# Shaping a nanobody against a Veillonella phage tail assembly protein

We start with a 116-residue nanobody, modelled against a phage tail assembly protein from Veillonella, or possibly one domain of it. All the structures here are computed, so every effect on binding is a prediction rather than a measurement.

The target: METIKLVKPIMINDKEVSELHFDFNKLTSADFFDLEQESRMLGEITPNIVWGAKYRAMVAVKACKEKIKFEDIRDLMTFKDVAKITEAAANFLQFLD

The starting nanobody, which we number sequentially: QVQLVESGGGLVQPRGSLRLSCAASGFTFSDYFMSWYRQAPGKEREMVSTIGHKGRLTNYSDSVKGRFTISRDNAKNTVYLHMNSLKPEDTAVYYCNALTLRDLPWGQGTQVTVSS

Backbone model:
């Protein structure tokens, strides 16, 4: 479980949230492919999917305990918080064998 | 039981408009991207449009871009397709689906017929 403290709190389902908790290790092989499908539908064009910024954000969405959505990341978070969250997803993806 | 029910189709003249609806039940609607597909006689089913969880991110096939608008109302578990500037080429059965929901059967669809 990974905890990320937000520079700026965000509103999720009418609750103010200042920390997000991610469980990347509960992601399944089906998630790997399903999240690619979703990210491609949002316009992810990166040929090697694990490098895709939208894909990495969607991986974080799936792993997040607070049930954030991609639009919460895009519309509510600071640039720095988005960078933290997508880097956490990228680090998880980097260690897949 | 997971169910999708499409409605709002009909016969319309060229350059006319229609609004399709898809009522969803049996799953957490807001957790899924929703998509519209269509299938013309003798052709494969093709993607028309997809909408993200909160309804602010959308994608369209090139053939409908600028003419069709997808939307969703998560409180009503419903996805919509507003079709403008309809052409005979848009004649098809229209289906909705939840993009990554496993084992979701296609609904019966709703027929759109644009007279030539």
């Amino acid at each position: 479980m990974e905890t990320i403290k937000l520079v700026k709190p965000i509103m999720i389902n009418d609750k103010e949230v200042s920390e997000l908790h991610f469980d990347f290790n509960k992601l399944t092989s089906a998630d790997f492919f399903d999240l690619e499908q979703e990210s491609r539908m949002l316009g992810e064009i990166t040929p090697n999917i694990v490098w895709g910024a939208k894909y990495r954000a969607m991986v974080a969405v799936k792993a997040c305990k607070e049930k954030i959505k991609f639009e919460d990341i895009r519309d509510l978070m600071t640039f720095k918080d988005v960078a933290k969250i997508t880097e956490a997803a990228a680090n998880f993806l980097q260690f897949l064998d | 039981q997971v169910q999708l029910v499409e409605s709002g189709g009909g016969l319309v003249q060229p350059r006319g408009s229609l609004r399709l609806s898809c009522a969803a039940s049996g799953f957490t609607f807001s957790d899924y991207f929703m998509s519209w597909y269509r299938q013309a006689p003798g052709k494969e089913r093709e993607m028309v449009s997809t909408i993200g969880h909160k309804g602010r991110l959308t994608n369209y096939s090139d053939s409908v871009k600028g003419r069709f608008t997808i939307s969703r109302d998560n409180a009503k578990n419903t996805v919509y397709l507003h079709m403008n500037s309809l052409k005979p080429e848009d004649t098809a059965v229209y289906y909705c689906n939840a993009l990554t929901l496993r084992d979701l059967p296609w609904g019966q669809g709703t027929q759109v017929t644009v007279s030539s």

The nanobody sits on a mostly helical site. Its CDR2 runs along target residues K69 to D75, making backbone hydrogen bonds to E71 and salt bridges to D72 and D75. From CDR1, D31 pairs with target K69, and F33 rests on target E38, L42 and M58. CDR3 covers target D34, Q37, E38 and M41.

We compare each candidate with the incumbent, the best design so far. Mutations are always in the nanobody.

## 1. T100->P/R102->P

Predicted affinity decreases following T100->P/R102->P, and we keep the starting design. In CDR3, T100 lies against target D34 and hydrogen-bonds to E38, while R102 has no steady partner. The candidate cannot be placed reliably. Proline removes the threonine hydroxyl and restricts the backbone, but we cannot tell which mutation is responsible.

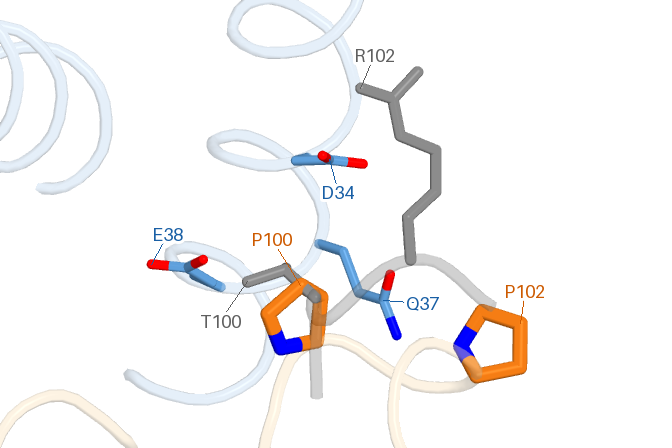
T100->P/R102->P near target D34, Q37 and E38, with old side chains gray, new ones orange and target residues blue. Dashes in these pictures mark polar contacts in a single prediction; only those that persist from model to model count as bonds in the text.

## 2. F33->Y/L99->M

Scoring F33->Y/L99->M suggests better binding, and this becomes the incumbent. Y33 keeps target E38 and L42 but leaves M58, while M99 covers target Q37, E38 and M41 just as leucine did. Elsewhere, nanobody Y37, T50 and R56 gain packing against target M41, L42 and D75, respectively. The face may settle more snugly, though neither mutation can claim the credit alone.

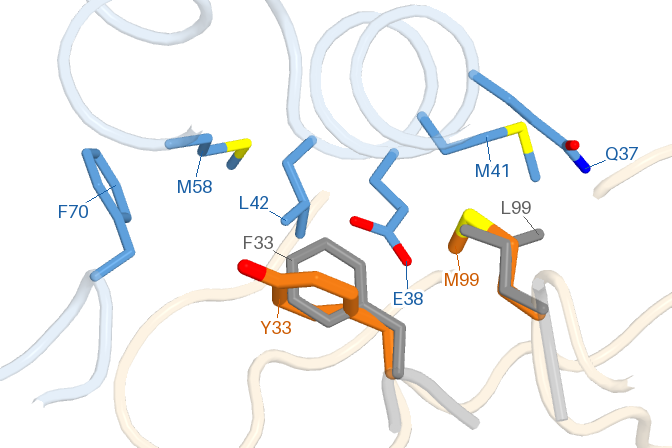
F33->Y/L99->M beside target Q37, E38, M41, L42 and M58.

## 3. Y33->N/T100->E

According to the structural model, Y33->N/T100->E sharply decreases binding, leaving no dependable pose. Asparagine removes the ring covering target E38 and L42, and glutamate brings negative charge to where T100 meets the acidic target D34 and E38. Either could hurt, and the incumbent stays.

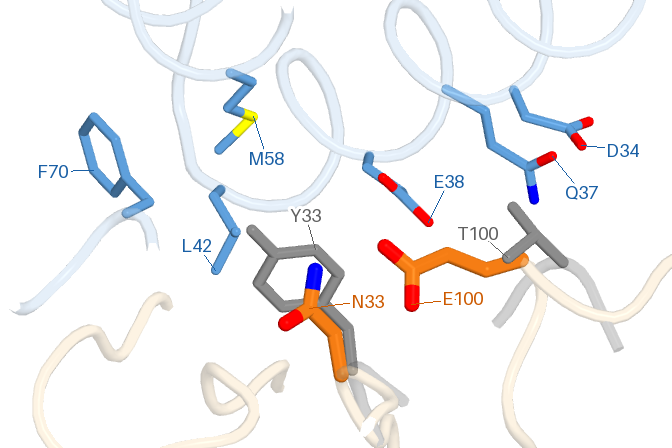
Y33->N/T100->E overlaid on the earlier pose, near target D34, E38 and L42.

## 4. L57->N

Relative to the incumbent, predicted affinity falls steeply following L57->N. This CDR2 leucine nestles among target L42, F70, E71 and R74. Asparagine is similar in size but polar, and with it the placement becomes uncertain. The spot probably needs a nonpolar side chain.

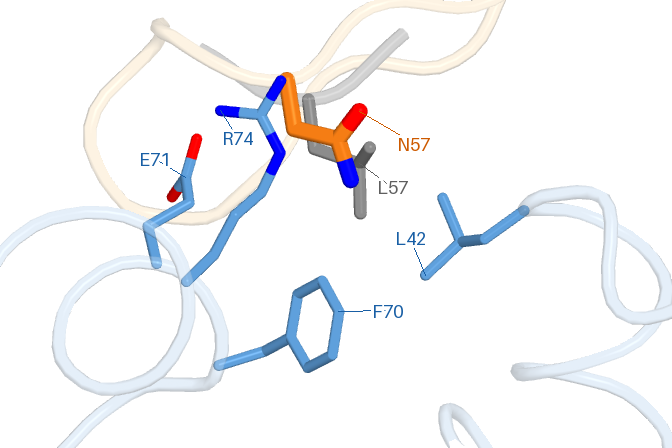
L57->N among target L42, F70, E71 and R74.

## 5. M99->F

Scoring M99->F suggests much poorer binding. Methionine lies across target Q37, E38 and M41, as leucine did before it, but phenylalanine yields no convincing complex. All three are hydrophobic, so the broad, rigid ring is probably the wrong shape for this helix surface.

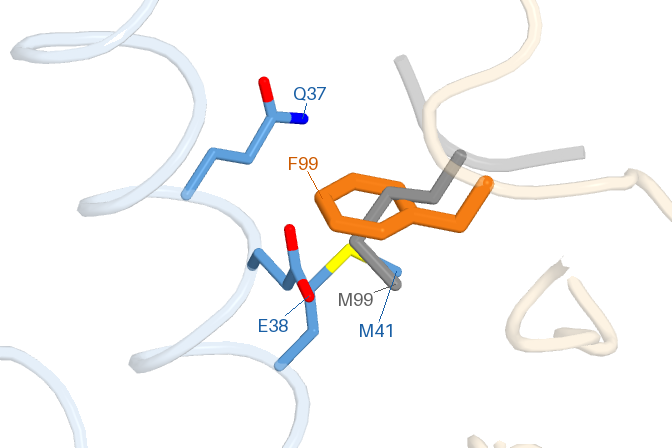
M99->F facing target Q37, E38 and M41.

## 6. Y33->F/K54->S

In the model, Y33->F/K54->S greatly decreases binding, and the pose is unresolved. Phenylalanine restores the starting ring against target E38 and L42. Serine can reproduce neither K54's packing along target K69 and E71 nor its salt bridge to D72. That makes the lysine a tempting explanation, but the pair does not isolate it.

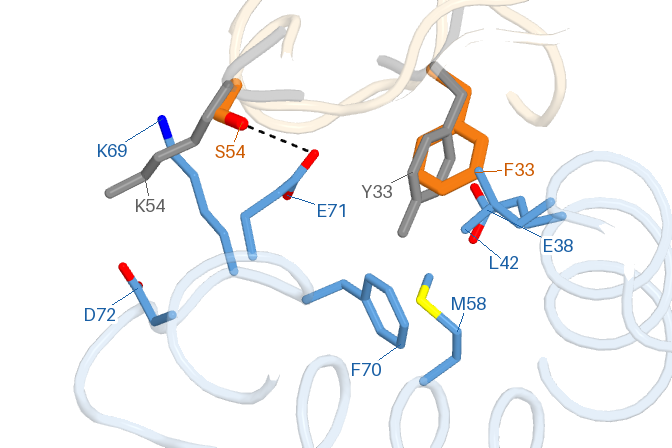
Y33->F/K54->S with target E38, L42, K69, E71 and D72.

## 7. G52->R

Affinity is expected to drop far below the incumbent's following G52->R. This CDR2 glycine only grazes target L42 and E71. Arginine might seem a natural partner for the glutamate, yet no clear binding arrangement emerges. Perhaps there is too little room for so long a side chain.

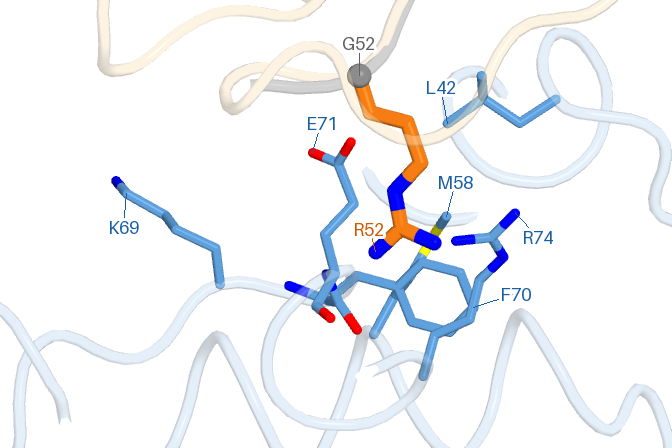
G52->R overlaid on the earlier pose, near target L42, F70 and E71.

## 8. G52->T

Scoring G52->T suggests better binding, and we carry it forward. Threonine packs against target L42 and E71 and hydrogen-bonds to E71, so its methyl and hydroxyl appear to suit a small, partly polar gap. Nanobody R56 also gains a salt bridge to target D72. In exchange, nanobody Y37 leaves target M41, T50 leaves target L42, and L57 loses a backbone hydrogen bond to target E71.

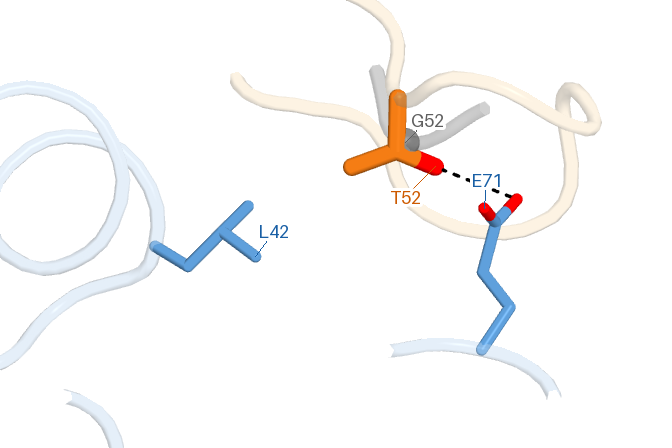
G52->T between target L42 and E71.

## 9. R56->E

According to the model, R56->E strongly decreases binding. The arginine hydrogen-bonds to target E71 and forms salt bridges with D72 and D75. With glutamate, the nanobody finds no settled position, plausibly because attraction to this acidic cluster turns into repulsion.

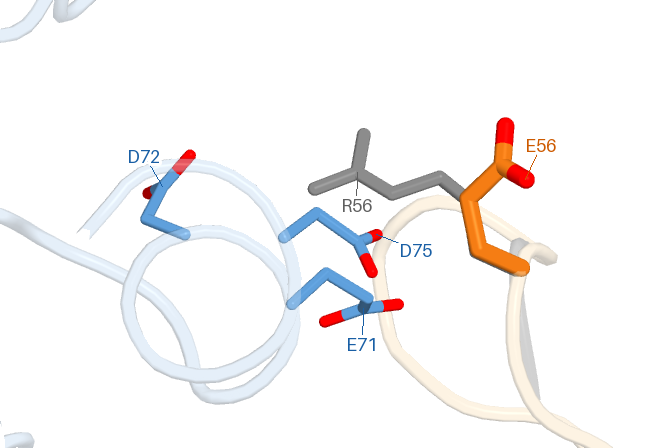
R56->E facing target E71, D72 and D75.

## 10. R102->Q

Computed affinity decreases sharply following R102->Q. Although R102 had no steady partner at the start, in the incumbent it forms a salt bridge with target D34. Neutral glutamine merely brushes that aspartate, which suggests the positive charge is useful here.

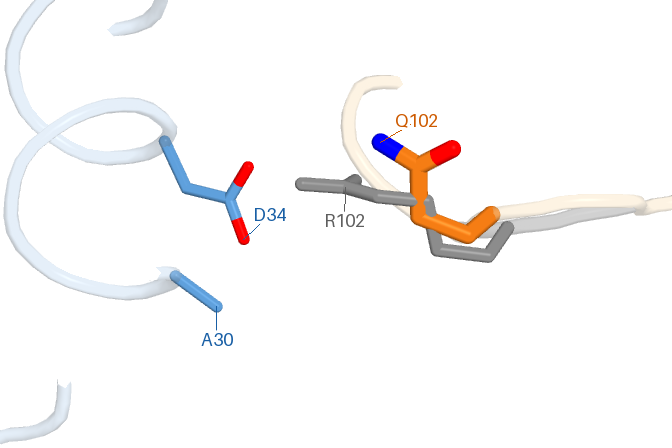
R102->Q near target A30 and D34.

## 11. T52->N

Scoring T52->N suggests far poorer binding, with no trustworthy pose. Asparagine can form hydrogen bonds too, but it reaches farther and lacks threonine's methyl group. The gap between target L42 and E71 seems to select for shape as well as polarity.

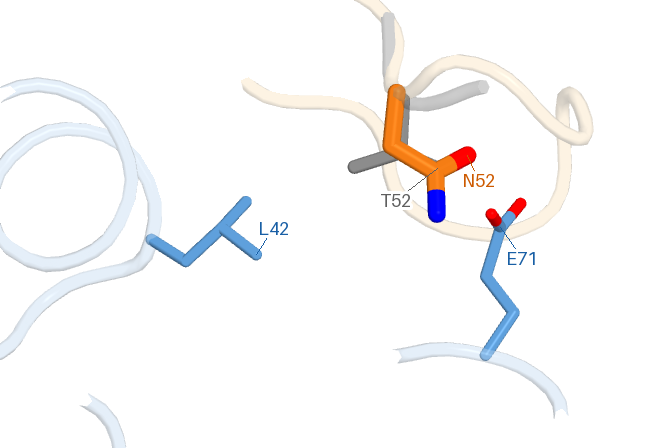
T52->N overlaid on the earlier pose, beside target L42 and E71.

## 12. N59->V

According to the structural model, N59->V increases binding, giving us a new incumbent. At the end of CDR2, asparagine both touches target M41 and hydrogen-bonds to its backbone. Valine gives up the bond and keeps the packing, perhaps as a better nonpolar match for methionine. Meanwhile, nanobody K54 gains packing on target D72 and T100 on target Q37, while L57 slips off target L42.

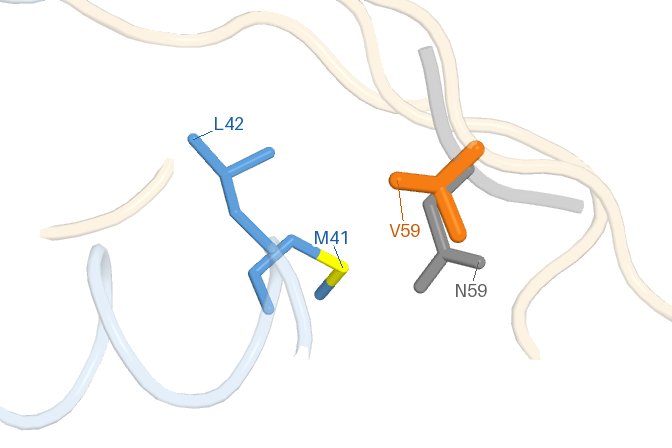
N59->V next to target M41 and L42.

## 13. Y33->S

Against this incumbent, predicted affinity drops heavily following Y33->S, and the placement is doubtful. Serine retains a hydroxyl but has no ring to spread over target E38 and L42. Because this mutation comes alone, it gives us direct reason to think the ring matters.

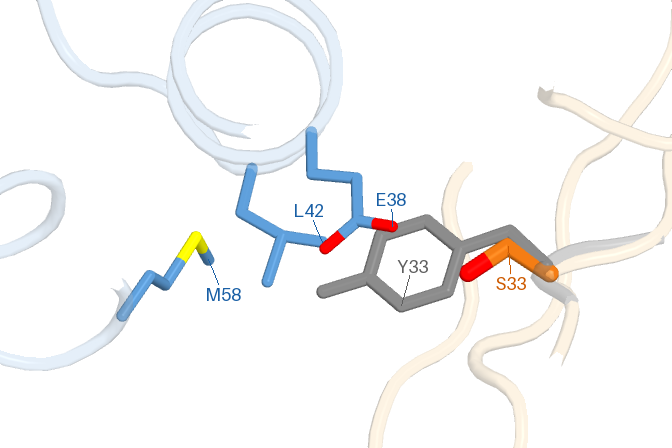
Y33->S overlaid on the earlier pose, near target E38, L42 and M58.

## 14. T52->S/K54->N

Scoring T52->S/K54->N suggests much weaker binding, without a reliable complex. Serine trims the methyl from the threonine lying against target L42 and E71, and asparagine removes the charge that pairs with target D72. Both look conservative, and we cannot divide the loss between them.

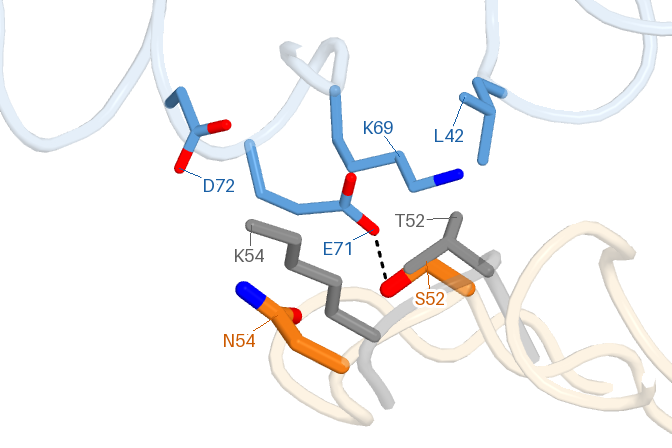
T52->S/K54->N with target L42, K69, E71 and D72.

## 15. Y33->E

In the model, Y33->E greatly decreases binding and leaves the orientation undetermined. As with serine, the aromatic cover over target E38 and L42 is gone. A negative charge beside target E38 may add a further penalty.

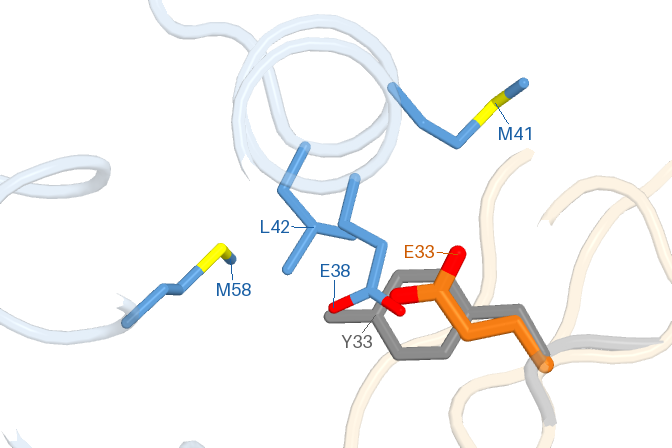
Y33->E overlaid on the earlier pose, near target E38, M41 and L42.

## 16. T52->P/G55->M

Expected affinity falls well below the incumbent's following T52->P/G55->M, and no firm pose remains. Proline removes the hydroxyl of T52, which hydrogen-bonds to target E71. G55 bonds to the same glutamate through its backbone, in a turn that may need glycine's flexibility. Either change could distort CDR2.

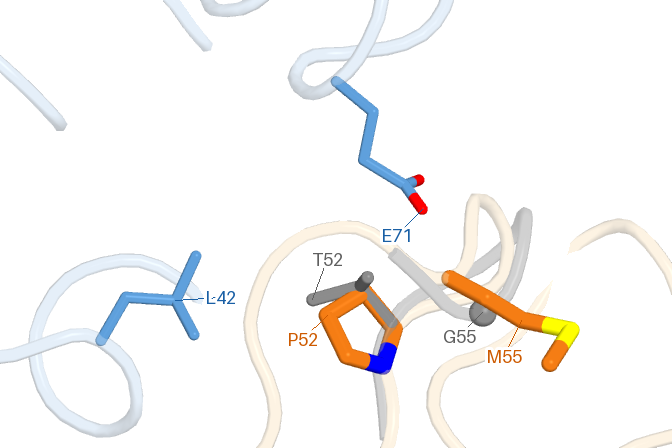
T52->P/G55->M overlaid on the earlier pose, by target L42 and E71.

## 17. S30->Y/Y33->G

Scoring S30->Y/Y33->G suggests far poorer binding, and the model cannot settle on a complex. One ring arrives in CDR1 where serine hardly reaches target K69, while another disappears from target E38 and L42. The result fits the other losses of that ring, but says little about position 30.

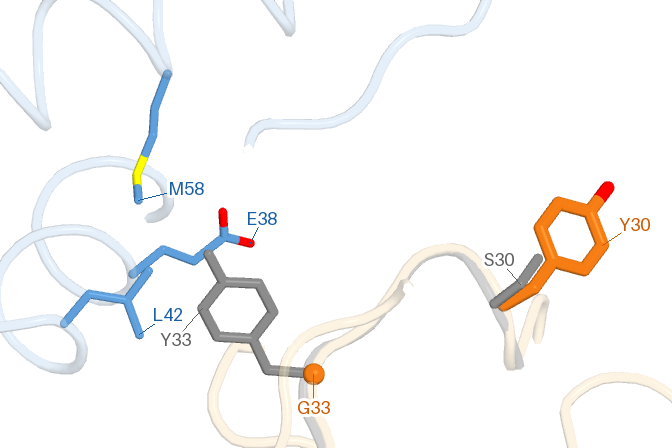
S30->Y/Y33->G overlaid on the earlier pose, with target E38, L42 and M58.

## 18. T50->S/G55->L

According to the model, T50->S/G55->L severely decreases binding, with no credible placement. Serine offers target M41 less surface than threonine, and leucine adds bulk to the turn that bonds to target E71. Glycine may matter here, though we never replace it alone.

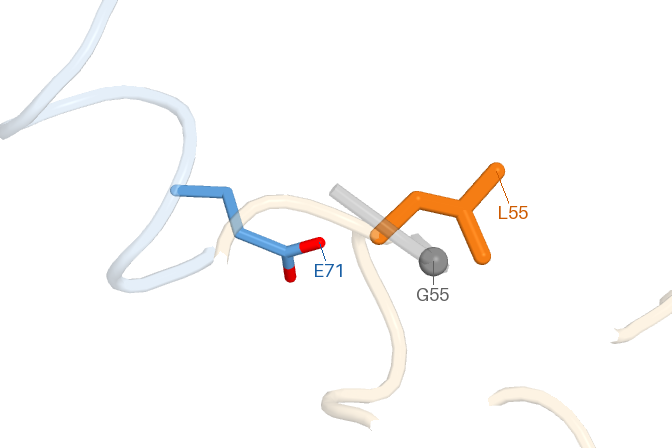
G55->L overlaid on the earlier pose, beside target E71.

## 19. H53->R/V59->W

Predicted affinity decreases steeply following H53->R/V59->W, and the pose is uncertain. H53 lies against target K69 and bonds to E71 through its backbone, so arginine would bring positive charge near a lysine. Tryptophan may crowd target M41 where valine fits. Either is plausible, and the incumbent stays.

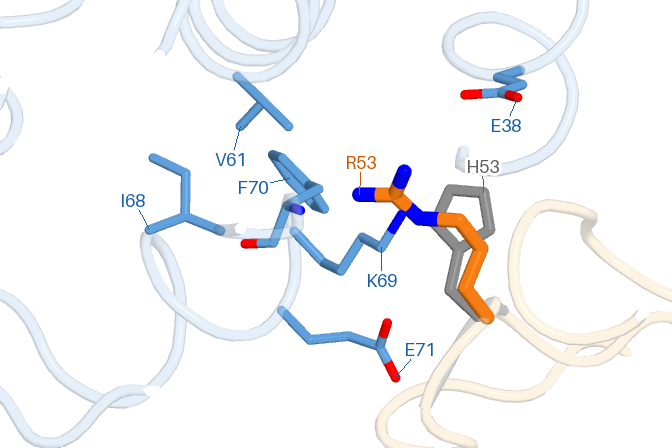
H53->R overlaid on the earlier pose, near target K69, F70 and E71.

## What this target wants

The best design is candidate 12, carrying F33->Y/G52->T/N59->V/L99->M. It is predicted to bind far better than the start, with a confidently modelled interface.

Its sequence: QVQLVESGGGLVQPRGSLRLSCAASGFTFSDYYMSWYRQAPGKEREMVSTITHKGRLTVYSDSVKGRFTISRDNAKNTVYLHMNSLKPEDTAVYYCNAMTLRDLPWGQGTQVTVSS

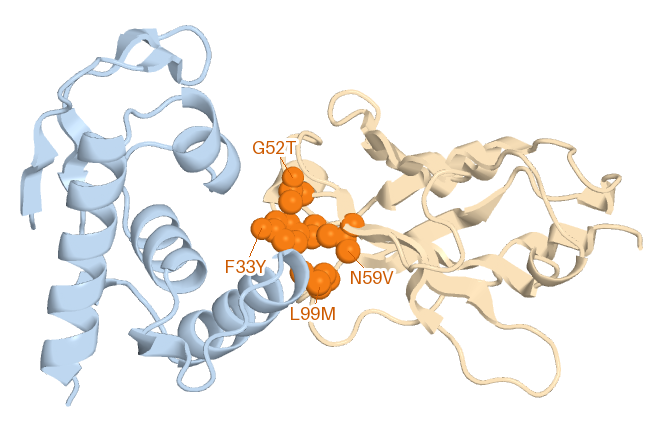
The final complex, with the target pale blue, the nanobody pale orange and the side chains that differ from the start as orange spheres.

The predictions favor a CDR2 that holds target E71 through the backbone of H53, K54, G55 and R56, with a compact threonine at 52 adding its own hydrogen bond. They favor positive side chains at nanobody 54 and 56, facing target D72 and D75. Nanobody D31 pairs with target K69, and R102 looks worth keeping, although its salt bridge to target D34 is not a steady feature of the final model.

For packing, they favor an aromatic ring at nanobody 33 over target E38 and L42, and leucine at 57 against target F70, E71 and R74. Around target M41, they favor modest side chains: the nanobody's T50, V59 and flexible M99, with T100 alongside on target D34 and Q37.

They argue against putting negative charge opposite the target's acidic residues, losing the ring at nanobody 33, making 57 polar, or placing longer side chains at 52 or a ring at 99. Changes at 53, 54 and 55 deserve caution too, though that evidence comes only from paired mutations.